# Fitting a helical minibinder to a gamma-glutamylcyclotransferase AIG2-like domain

Strands and loops rich in proline, valine and cysteine pose a chemical problem: they offer few side chains for polar pairing, leaving mostly nonpolar surface and exposed backbone. Such a site, with an arginine alongside, was presented by the gamma-glutamylcyclotransferase AIG2-like domain-containing protein of Ardenticatena maritima.

Target sequence: MGEAMYLFVYGTLLSDQPNHRLLRPFIDPEQTLTAVLPGAVLHDAGAYPMAVRGVGRVLGEVVWVRPECADEALAQLDAYEDVAGGLYTRETATVITPCCGPIVDAWVYWGNPHIAARYPRIPSGDWRAHVRRKRFS

Starting binder, 78 residues: HLSPAEKKRAKQDVEKFEEIAKMVAGMKDPELALVALEIRFEYHMEQVEKDPEAQAKIEAIYAKYKKIIEEKLAAQNQ

Computed backbone of the complex, before any changes:
């Protein structure tokens, strides 16, 4: 059962964001690729974003989680995302690399849509750019 | 005019996009295939932005495979 496990991240776990360190033990950084999640919209919950299903695209990164670490990685990420409390749910979705990399099914932490609806949309679908704008505004 | 090296690289980019478009057109979900084709078309058009001949070829490939995928989508909706 050595099949690759892919994870799509779009917020605080992105490679240039502070909490990326939570992923670092489980991933091969040379296999991190820019990716697009279609059929999704992004909301700004202040300190973190929430992606929900909708008409749009969310920009992020797909990472490859080493097979021997997959169960541990998902357990730690489920705790970080408060899946038990209903803040996020984990489901697979197809993500698209813009150039020529793979089109893969990846785990996505989808925000609770009832919670996300209370927060403003990020029209660009791009948390990294959104955080940069807030920092320099 | 483009140099011989620039012309060769543009030809390689066009060939790469056609390979990608064929693969995308073979996907089982035609709605996803259309989105994937559009995203990759936009990327590859940027790679050849200075080469109108290569742009025209990429646009033709995009139109061809978009039509193929749209026909699959229409067939599924019957």
């Amino acid at each position: 059962m050595g099949e690759a496990m892919y994870l799509f991240v779009y917020g605080t776990l992105l490679s240039d964001q502070p909490n990326h360190r939570l992923l670092r033990p489980f991933i091969d950084p040379e296999q991190t690729l820019t990716a697009v999640l279609p059929g999704a919209v992004l909301h700004d919950a202040g300190a973190y974003p929430m992606a929900v299903r909708g008409v749009g695209r969310v920009l992020g990164e797909v990472v490859w989680v080493r097979p021997e670490c997959a169960d541990e990685a998902l357990a730690q990420l489920d705790a970080y995302e408060d899946v038990a409390g209903g803040l996020y749910t984990r489901e697979t979705a197809t993500v698209i690399t813009p150039c020529c990399g793979p089109i893969v099914d990846a785990w996505v932490y989808w925000g609770n849509p009832h919670i996300a609806a209370r927060y403003p949309r990020i029209p660009s679908g791009d948390w990294r750019a959104h955080v940069r704008r807030k920092r320099f505004s | 005019h483009l140099s011989p090296a620039e012309k060769k690289r543009a030809k390689q980019d066009v060939e790469k996009f056609e390979e990608i478009a064929k693969m995308v057109a073979g996907m089982k979900d035609p709605e996803l295939a259309l989105v994937a084709l559009e995203i990759r078309f936009e990327y590859h058009m940027e790679q050849v932005e200075k080469d109108p001949e290569a742009q025209a070829k990429i646009e033709a490939i995009y139109a061809k495979y978009k039509k193929i995928i749209e026909e699959k989508l229409a067939a599924q909706n019957q």

All structures were computed rather than measured, as was every judgment that a mutation strengthened, weakened or preserved binding.

The binder's second helix lay against the target's Val36, Pro38, Arg57 and the stretch from Thr94 to Ile103, with the first helix alongside. In each round, a script mutated the parent sequence, meaning the best binder so far.

## Round 1: histidine in place of Arg40

The binder's Arg40, in the second helix, hydrogen-bonded to the target's Thr97 and to the backbone of Thr97 and Gly101, and rested against Ile103. Evaluating histidine here placed the predicted binding above the parent's.

His40 packed against the target's Ile96, Pro98 and Gly101 and hydrogen-bonded to the backbone of Pro98. Elsewhere, the binder's Val24 gained the target's Pro102 and Leu32 gained Pro38, while Met27 lost Ile103. A compact ring with polar nitrogens probably suited a loop offering both nonpolar surface and backbone. This variant became the parent sequence.

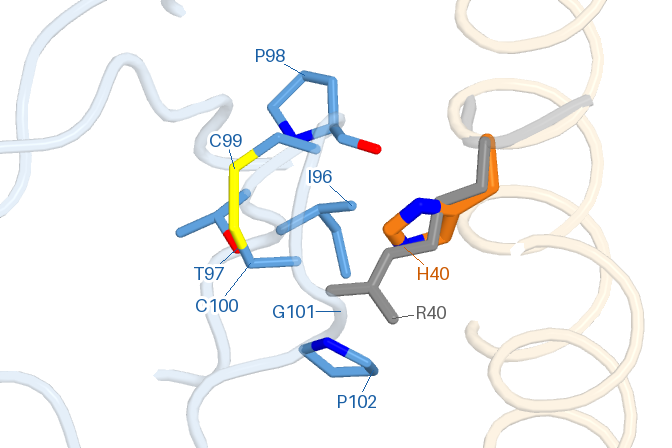
Histidine (orange) in place of Arg40 (gray), with the target's Ile96 through Pro102 in blue. Only one of the repeated predictions is pictured each time, with dashes for its possible hydrogen bonds; the text goes by what most predictions agree on, which may be fewer bonds.

## Round 2: histidine in place of Tyr43, isoleucine in place of His44

Further along that helix, Tyr43 lay against the target's Pro98 and Cys99, which His44 only grazed. In the model, these mutations rendered the binder less sticky.

His43 kept only Pro98 and Ile44 held no lasting contact, although the binder's Met27 picked up the target's Pro102. Reduced coverage of Cys99 may explain the decline, but neither mutation could be blamed individually. The parent stayed.

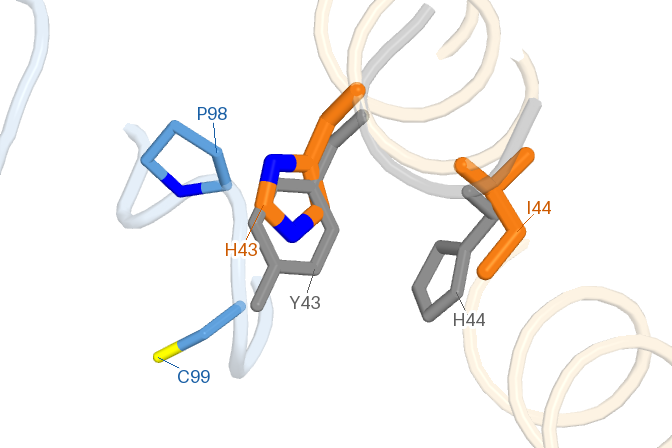
Histidine in place of Tyr43 and isoleucine in place of His44, beside the target's Pro98 and Cys99.

## Round 3: isoleucine in place of Leu32, leucine in place of Ile39

Both sat in the second helix, Leu32 touching the target's Pro38 and Thr94, and Ile39 touching Val36, Arg57, Ile96 and Pro98. Carrying these mutations, the binder was predicted to bind worse than the parent, which was kept.

Ile32 retained only Pro38, and Leu39 only Val36 and Ile96. The binder's Val35 gained the target's Pro38, but Ile20 lost Cys100. Leucine and isoleucine differ only in branching, so shape evidently mattered at one or both positions.

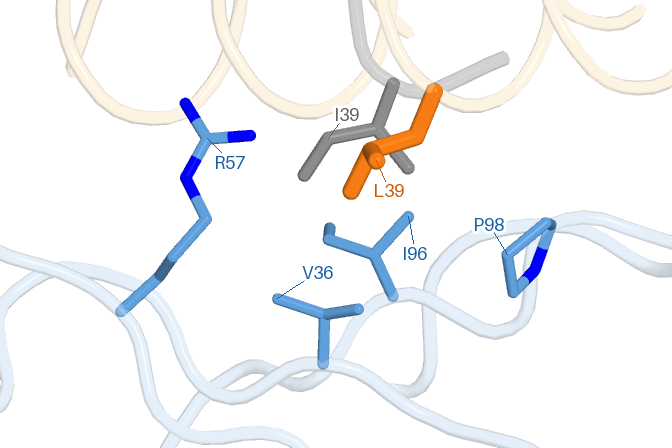
Leucine in place of Ile39, with the target's Val36, Arg57, Ile96 and Pro98.

## Round 4: valine in place of Gln55

Gln55, in the third helix, had no persistent contact with the target. Swapping in valine was expected to leave about as good a binder. Val55 made no lasting contact either, which probably explains the indifference. It was not carried forward.

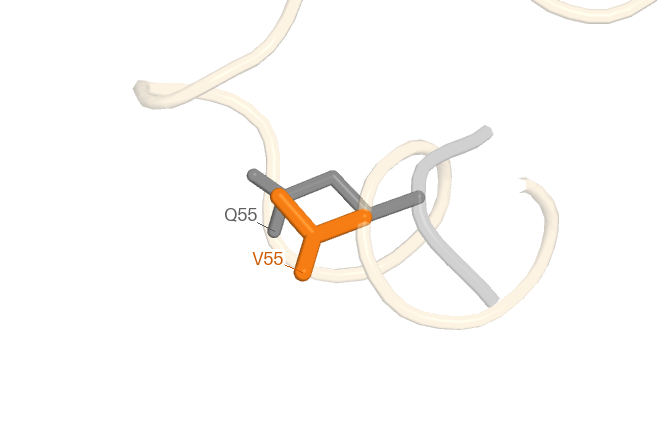
Valine in place of Gln55, with no target residue near enough to draw.

## Round 5: isoleucine in place of Ala36

The binder's Ala36, in the second helix, packed against the target's Ile96. Assessment of isoleucine there put predicted binding far below the parent's.

No reliable complex emerged, so new contacts could not be read. Alanine's methyl group probably filled the available room, and a branched side chain would have pushed the helix away. The mutation was dropped.

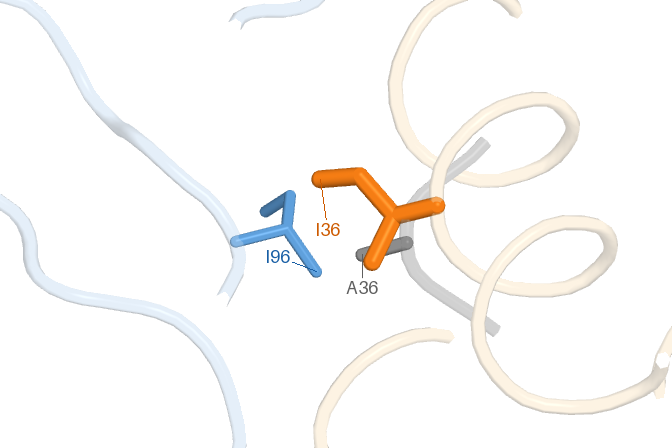
Isoleucine in place of Ala36, next to the target's Ile96.

## Round 6: lysine in place of Met27, alanine in place of Val35

Met27, in the loop between the first two helices, brushed the target's Thr94 and Pro102; Val35, in the second helix, brushed Pro38 and Arg57. The pair of mutations made the modelled binder less sticky.

Lys27 reached the target's Ile103, and Ala35 still skimmed Pro38. However, the binder's Ile20, Val24 and Leu32 lost the target's Cys100, Pro102 and Pro38, respectively. These scattered losses suggested that the binder had shifted, through either mutation or both. Neither was kept.

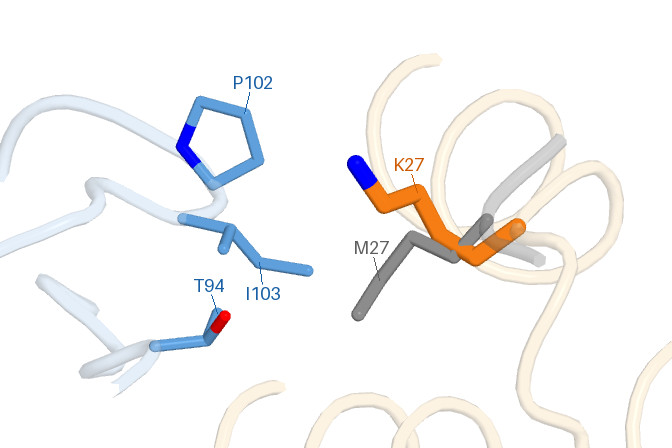
Lysine in place of Met27, with the target's Thr94, Pro102 and Ile103.

## Round 7: threonine in place of Val35

The binder's Val35, with its light touch on the target's Pro38 and Arg57, now changed alone. With threonine, the binder was predicted to bind much like the parent.

Thr35 grazed the same residues. Threonine resembles valine in shape, and its hydroxyl could presumably still reach water at this edge. The parent remained unchanged.

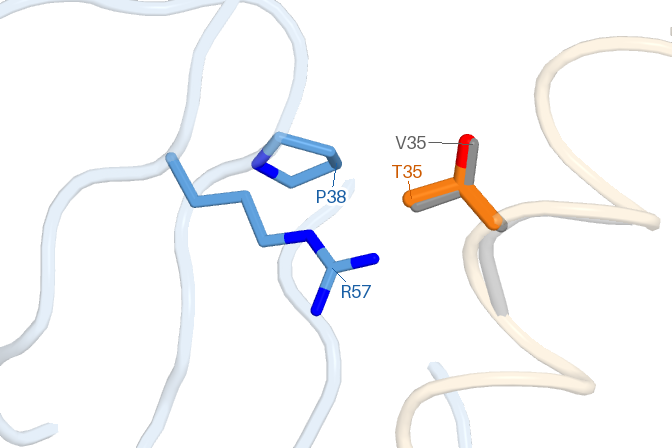
Threonine in place of Val35, near the target's Pro38 and Arg57.

## Round 8: glutamate in place of Tyr43

The ring of the binder's Tyr43 covered the target's Pro98 and Cys99. Introducing glutamate left a far weaker predicted binder, and the parent stayed.

The model found no convincing pose. Aromatic faces pack well against proline, whereas a carboxylate there would probably have shed water without finding a compensating charge.

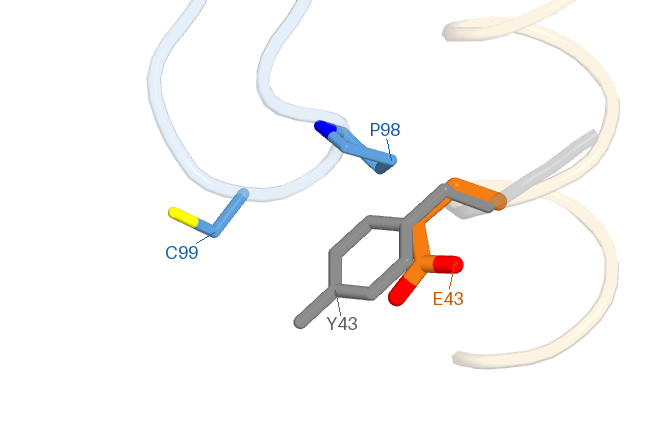
Glutamate in place of Tyr43, beside the target's Pro98 and Cys99.

## Round 9: threonine in place of Ile39

The binder's Ile39 bridged the target's Val36, Arg57, Ile96 and Pro98. Threonine at this position ranked far below the parent in predicted binding and was discarded.

The binder's placement became uncertain. Threonine branches like isoleucine but is smaller and polar, so it probably underfilled this largely nonpolar patch.

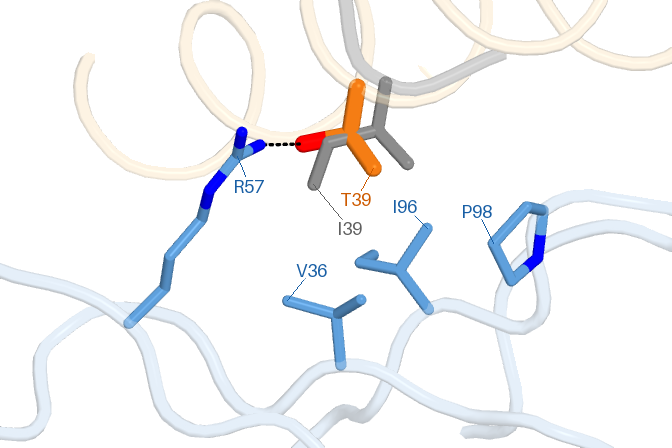
Threonine in place of Ile39, among the target's Val36, Arg57, Ile96 and Pro98.

## Round 10: isoleucine in place of Leu32, serine in place of Ile39

In the parent, Leu32 met the target's Pro38 and Thr94, while Ile39 occupied the patch around Val36 and Ile96. These mutations rendered the binder far less sticky in the computation.

No dependable arrangement was found. Round 3 had also included Ile32 and fared less badly, which pointed to small, polar serine as the added liability. The parent was retained.

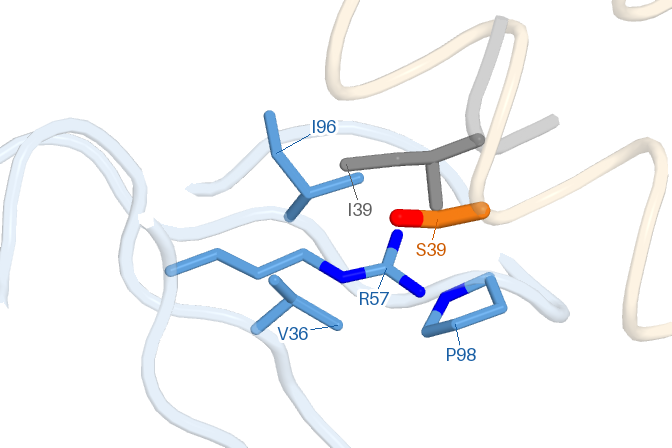
Serine in place of Ile39, with the target's Val36, Arg57, Ile96 and Pro98.

## Round 11: histidine in place of Leu32, isoleucine in place of Glu38

Leu32 lay on the target's Pro38 and Thr94, and the binder's Glu38, also in the second helix, formed a salt bridge with the target's Arg57. Bearing both mutations, the binder was expected to bind far worse.

It had no credible pose and was set aside. Isoleucine could not pair with arginine's charge, and histidine made a nonpolar contact more polar; either could have been responsible.

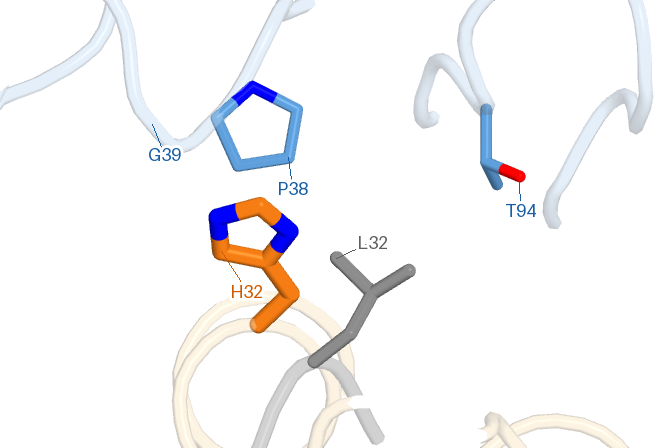
Histidine in place of Leu32, near the target's Pro38, Gly39 and Thr94.

## Round 12: asparagine in place of Asp29, phenylalanine in place of His44

Asp29, in the loop before the second helix, had no regular target contact, while His44 only skimmed the target's Pro98 and Cys99. Swapping in both residues left a far stronger predicted binder.

Phe44 packed against the target's Cys99, and Asn29 still made no lasting contact. A nonpolar ring against a sulfur-bearing side chain was the likelier explanation, but neither mutation was tested alone, and removing aspartate's charge might have contributed. Both entered the parent sequence.

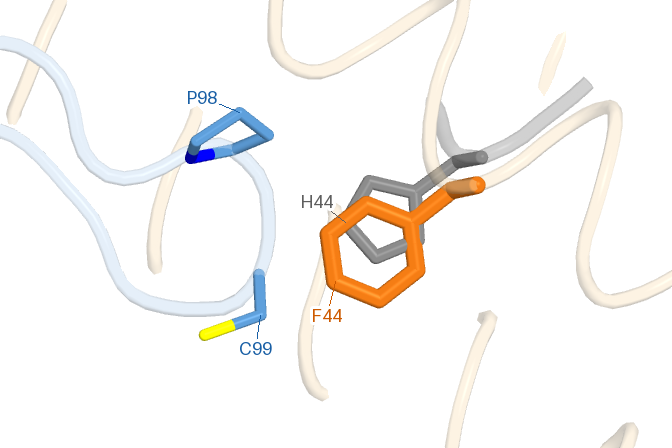
Phenylalanine in place of His44, beside the target's Pro98 and Cys99.

## Round 13: methionine in place of Lys16, glycine in place of His40

In this parent, Lys16 of the first helix hydrogen-bonded to the backbone of the target's Cys99. His40 packed against Ile96, Pro98 and Gly101 and bonded to Pro98's backbone. The computed comparison placed the double mutant far below the parent, which stayed.

Met16 merely brushed Cys99, and Gly40 scarcely reached Pro98. The binder's Met27 gained the target's Pro102 as Val24 lost it. Lost hydrogen bonds, lost packing and glycine's tendency to loosen helices could all have contributed.

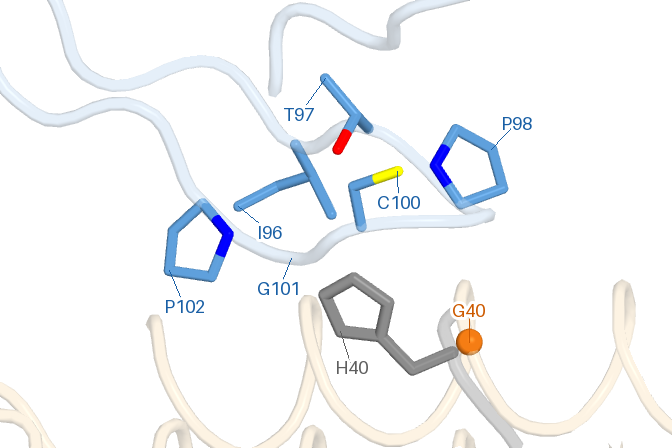
Glycine in place of His40, with the target's Ile96, Pro98 and Gly101 among the residues drawn.

## Round 14: tryptophan in place of Lys16, tyrosine in place of Ile39

The binder's Lys16 bonded to the target's Cys99 backbone, and Ile39 nestled among Val36, Arg57, Ile96 and Pro98. The two aromatic replacements made the binder far less sticky by prediction.

No trustworthy complex was obtained, and neither was kept. Tyrosine may have overfilled a space suited to isoleucine, although tryptophan's effect could not be separated from it.

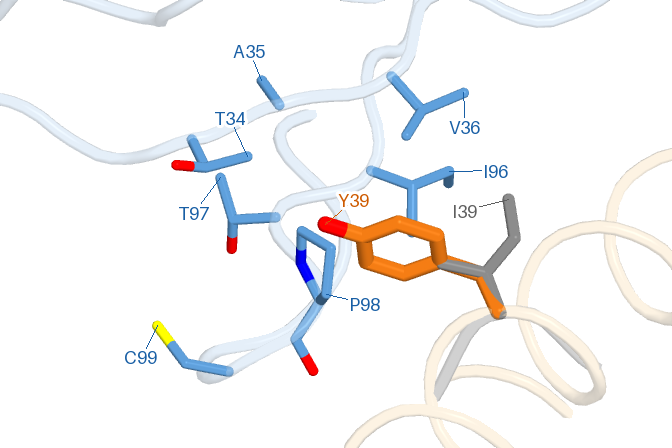
Tyrosine in place of Ile39, laid onto the parent's pose near the target's Val36, Ile96 and Pro98.

## Round 15: tyrosine in place of Met27

The binder's loop residue Met27 made only glancing contact with the target's Thr94 and Pro102. Carrying tyrosine, the binder was predicted to bind far worse, and the parent stood.

Tyr27 packed against the target's Pro102, while the binder's Met23 lost that contact. The ring may have displaced its neighbour, but this exchange did not explain so large a decline.

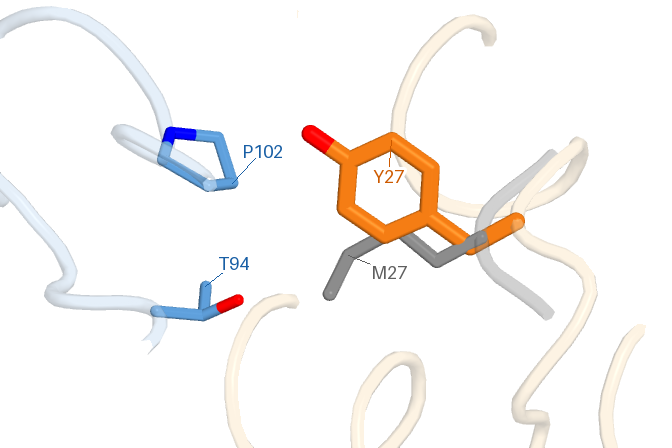
Tyrosine in place of Met27, with the target's Thr94 and Pro102.

## Round 16: threonine in place of Ile20, glutamate in place of Tyr43

Ile20, in the first helix, rested on the target's Cys100 and Gly101, and Tyr43 on Pro98 and Cys99. Making both swaps left a much weaker binder in the model.

The variant had no well-defined pose and was dropped. Glutamate alone had done similar damage in round 8, so this revealed little about threonine.

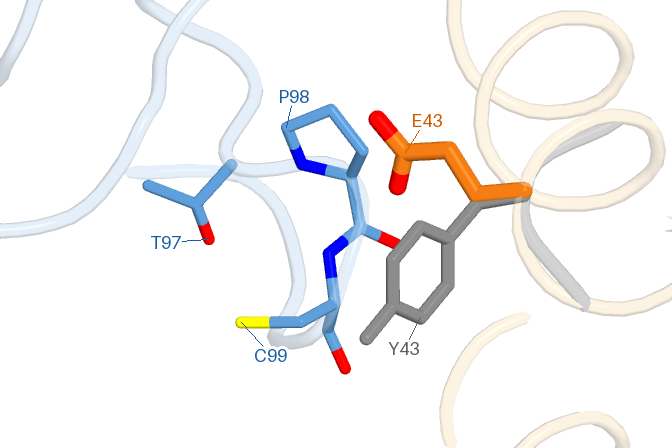
Glutamate in place of Tyr43, overlaid on the parent's pose beside the target's Thr97, Pro98 and Cys99.

## Round 17: phenylalanine in place of His40

The binder's His40 combined packing on the target's Ile96, Pro98 and Gly101 with a hydrogen bond to Pro98's backbone. Evaluation of phenylalanine put predicted binding far below the parent's, so histidine stayed.

The complex could not be modelled with confidence. Arginine and histidine had both hydrogen-bonded to the target's backbone; phenylalanine could not, and its wider ring may also have crowded the loop.

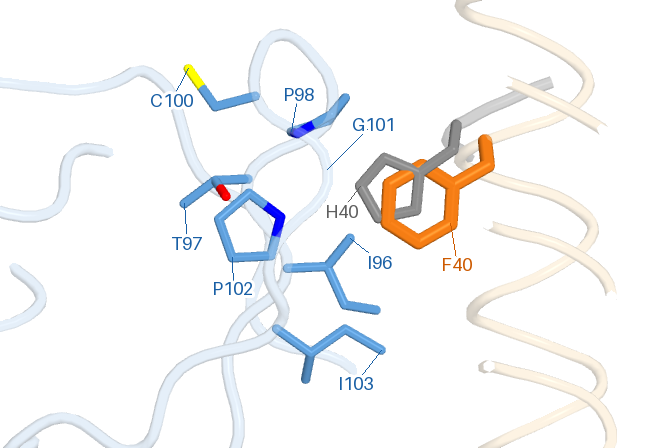
Phenylalanine in place of His40, with the target's Ile96, Pro98, Gly101 and their neighbours.

## Round 18: lysine in place of Glu49

Glu49, in the loop after the second helix, did not consistently touch the target. Lysine left the modelled binder about as sticky as before. Lys49 also stayed clear of the target, so the reversed charge probably faced solvent. It was not adopted.

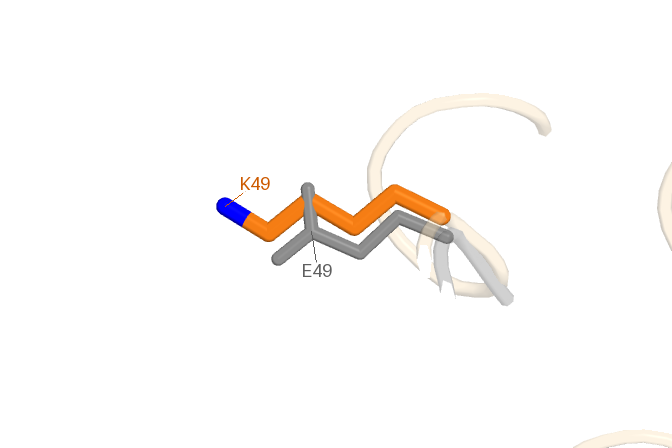
Lysine in place of Glu49, with no target residue close enough to show.

## Round 19: leucine in place of Tyr43

The binder's Tyr43 still covered the target's Pro98 and Cys99. With leucine there, the binder was expected to bind far worse, and the parent was kept.

No reliable pose remained. Together with the glutamate and histidine variants, this suggested that the position needed a broad aromatic face, and that nonpolar character alone was insufficient.

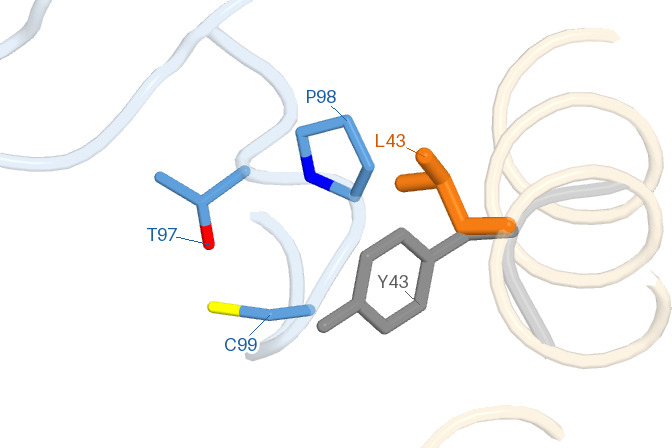
Leucine in place of Tyr43, superimposed on the parent's pose by the target's Thr97, Pro98 and Cys99.

## The resulting design

The best design came from round 12, with asparagine in place of Asp29, histidine in place of Arg40 and phenylalanine in place of His44. Its interface was modelled with confidence, and its predicted binding far exceeded that of the starting binder.

Final sequence: HLSPAEKKRAKQDVEKFEEIAKMVAGMKNPELALVALEIHFEYFMEQVEKDPEAQAKIEAIYAKYKKIIEEKLAAQNQ

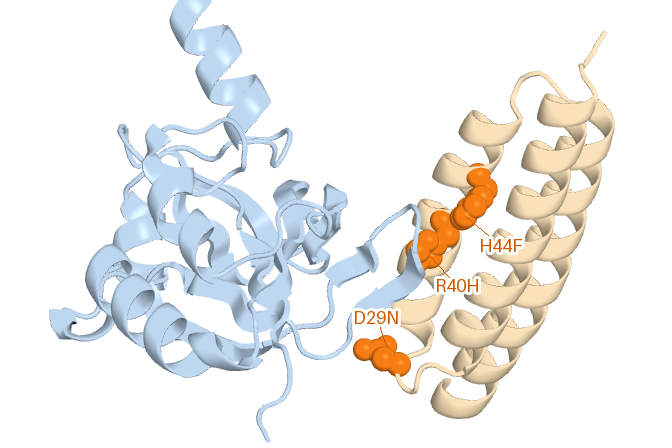
The final complex, with the target pale blue, the binder pale orange and side chains differing from the start as orange spheres.

## What this target wants from a binder

The predictions favored a closely fitted second helix. Its best-supported residues were small Ala36 against the target's Ile96, branched nonpolar Ile39 among Val36, Arg57, Ile96 and Pro98, hydrogen-bonding His40 at Pro98's backbone, and aromatic Tyr43 over Pro98 and Cys99. Phenylalanine at binder position 44, against the target's Cys99, was also favored, though only tested together with Asn29.

Supporting contacts came from the binder's Leu32 on the target's Pro38 and Thr94, Glu38 paired with Arg57, Lys16 at Cys99's backbone, Ile20 on Cys100 and Gly101, and Met23 and Val24 on Pro102. None of these binder residues was mutated alone, so their individual importance remained uncertain.

Binder positions 35, 49 and 55 tolerated the single mutations tried, without gain. The predictions argued against added bulk at 36, tyrosine at 27, small polar residues at 39, side chains unable to hydrogen-bond at 40, and giving up the aromatic ring at 43.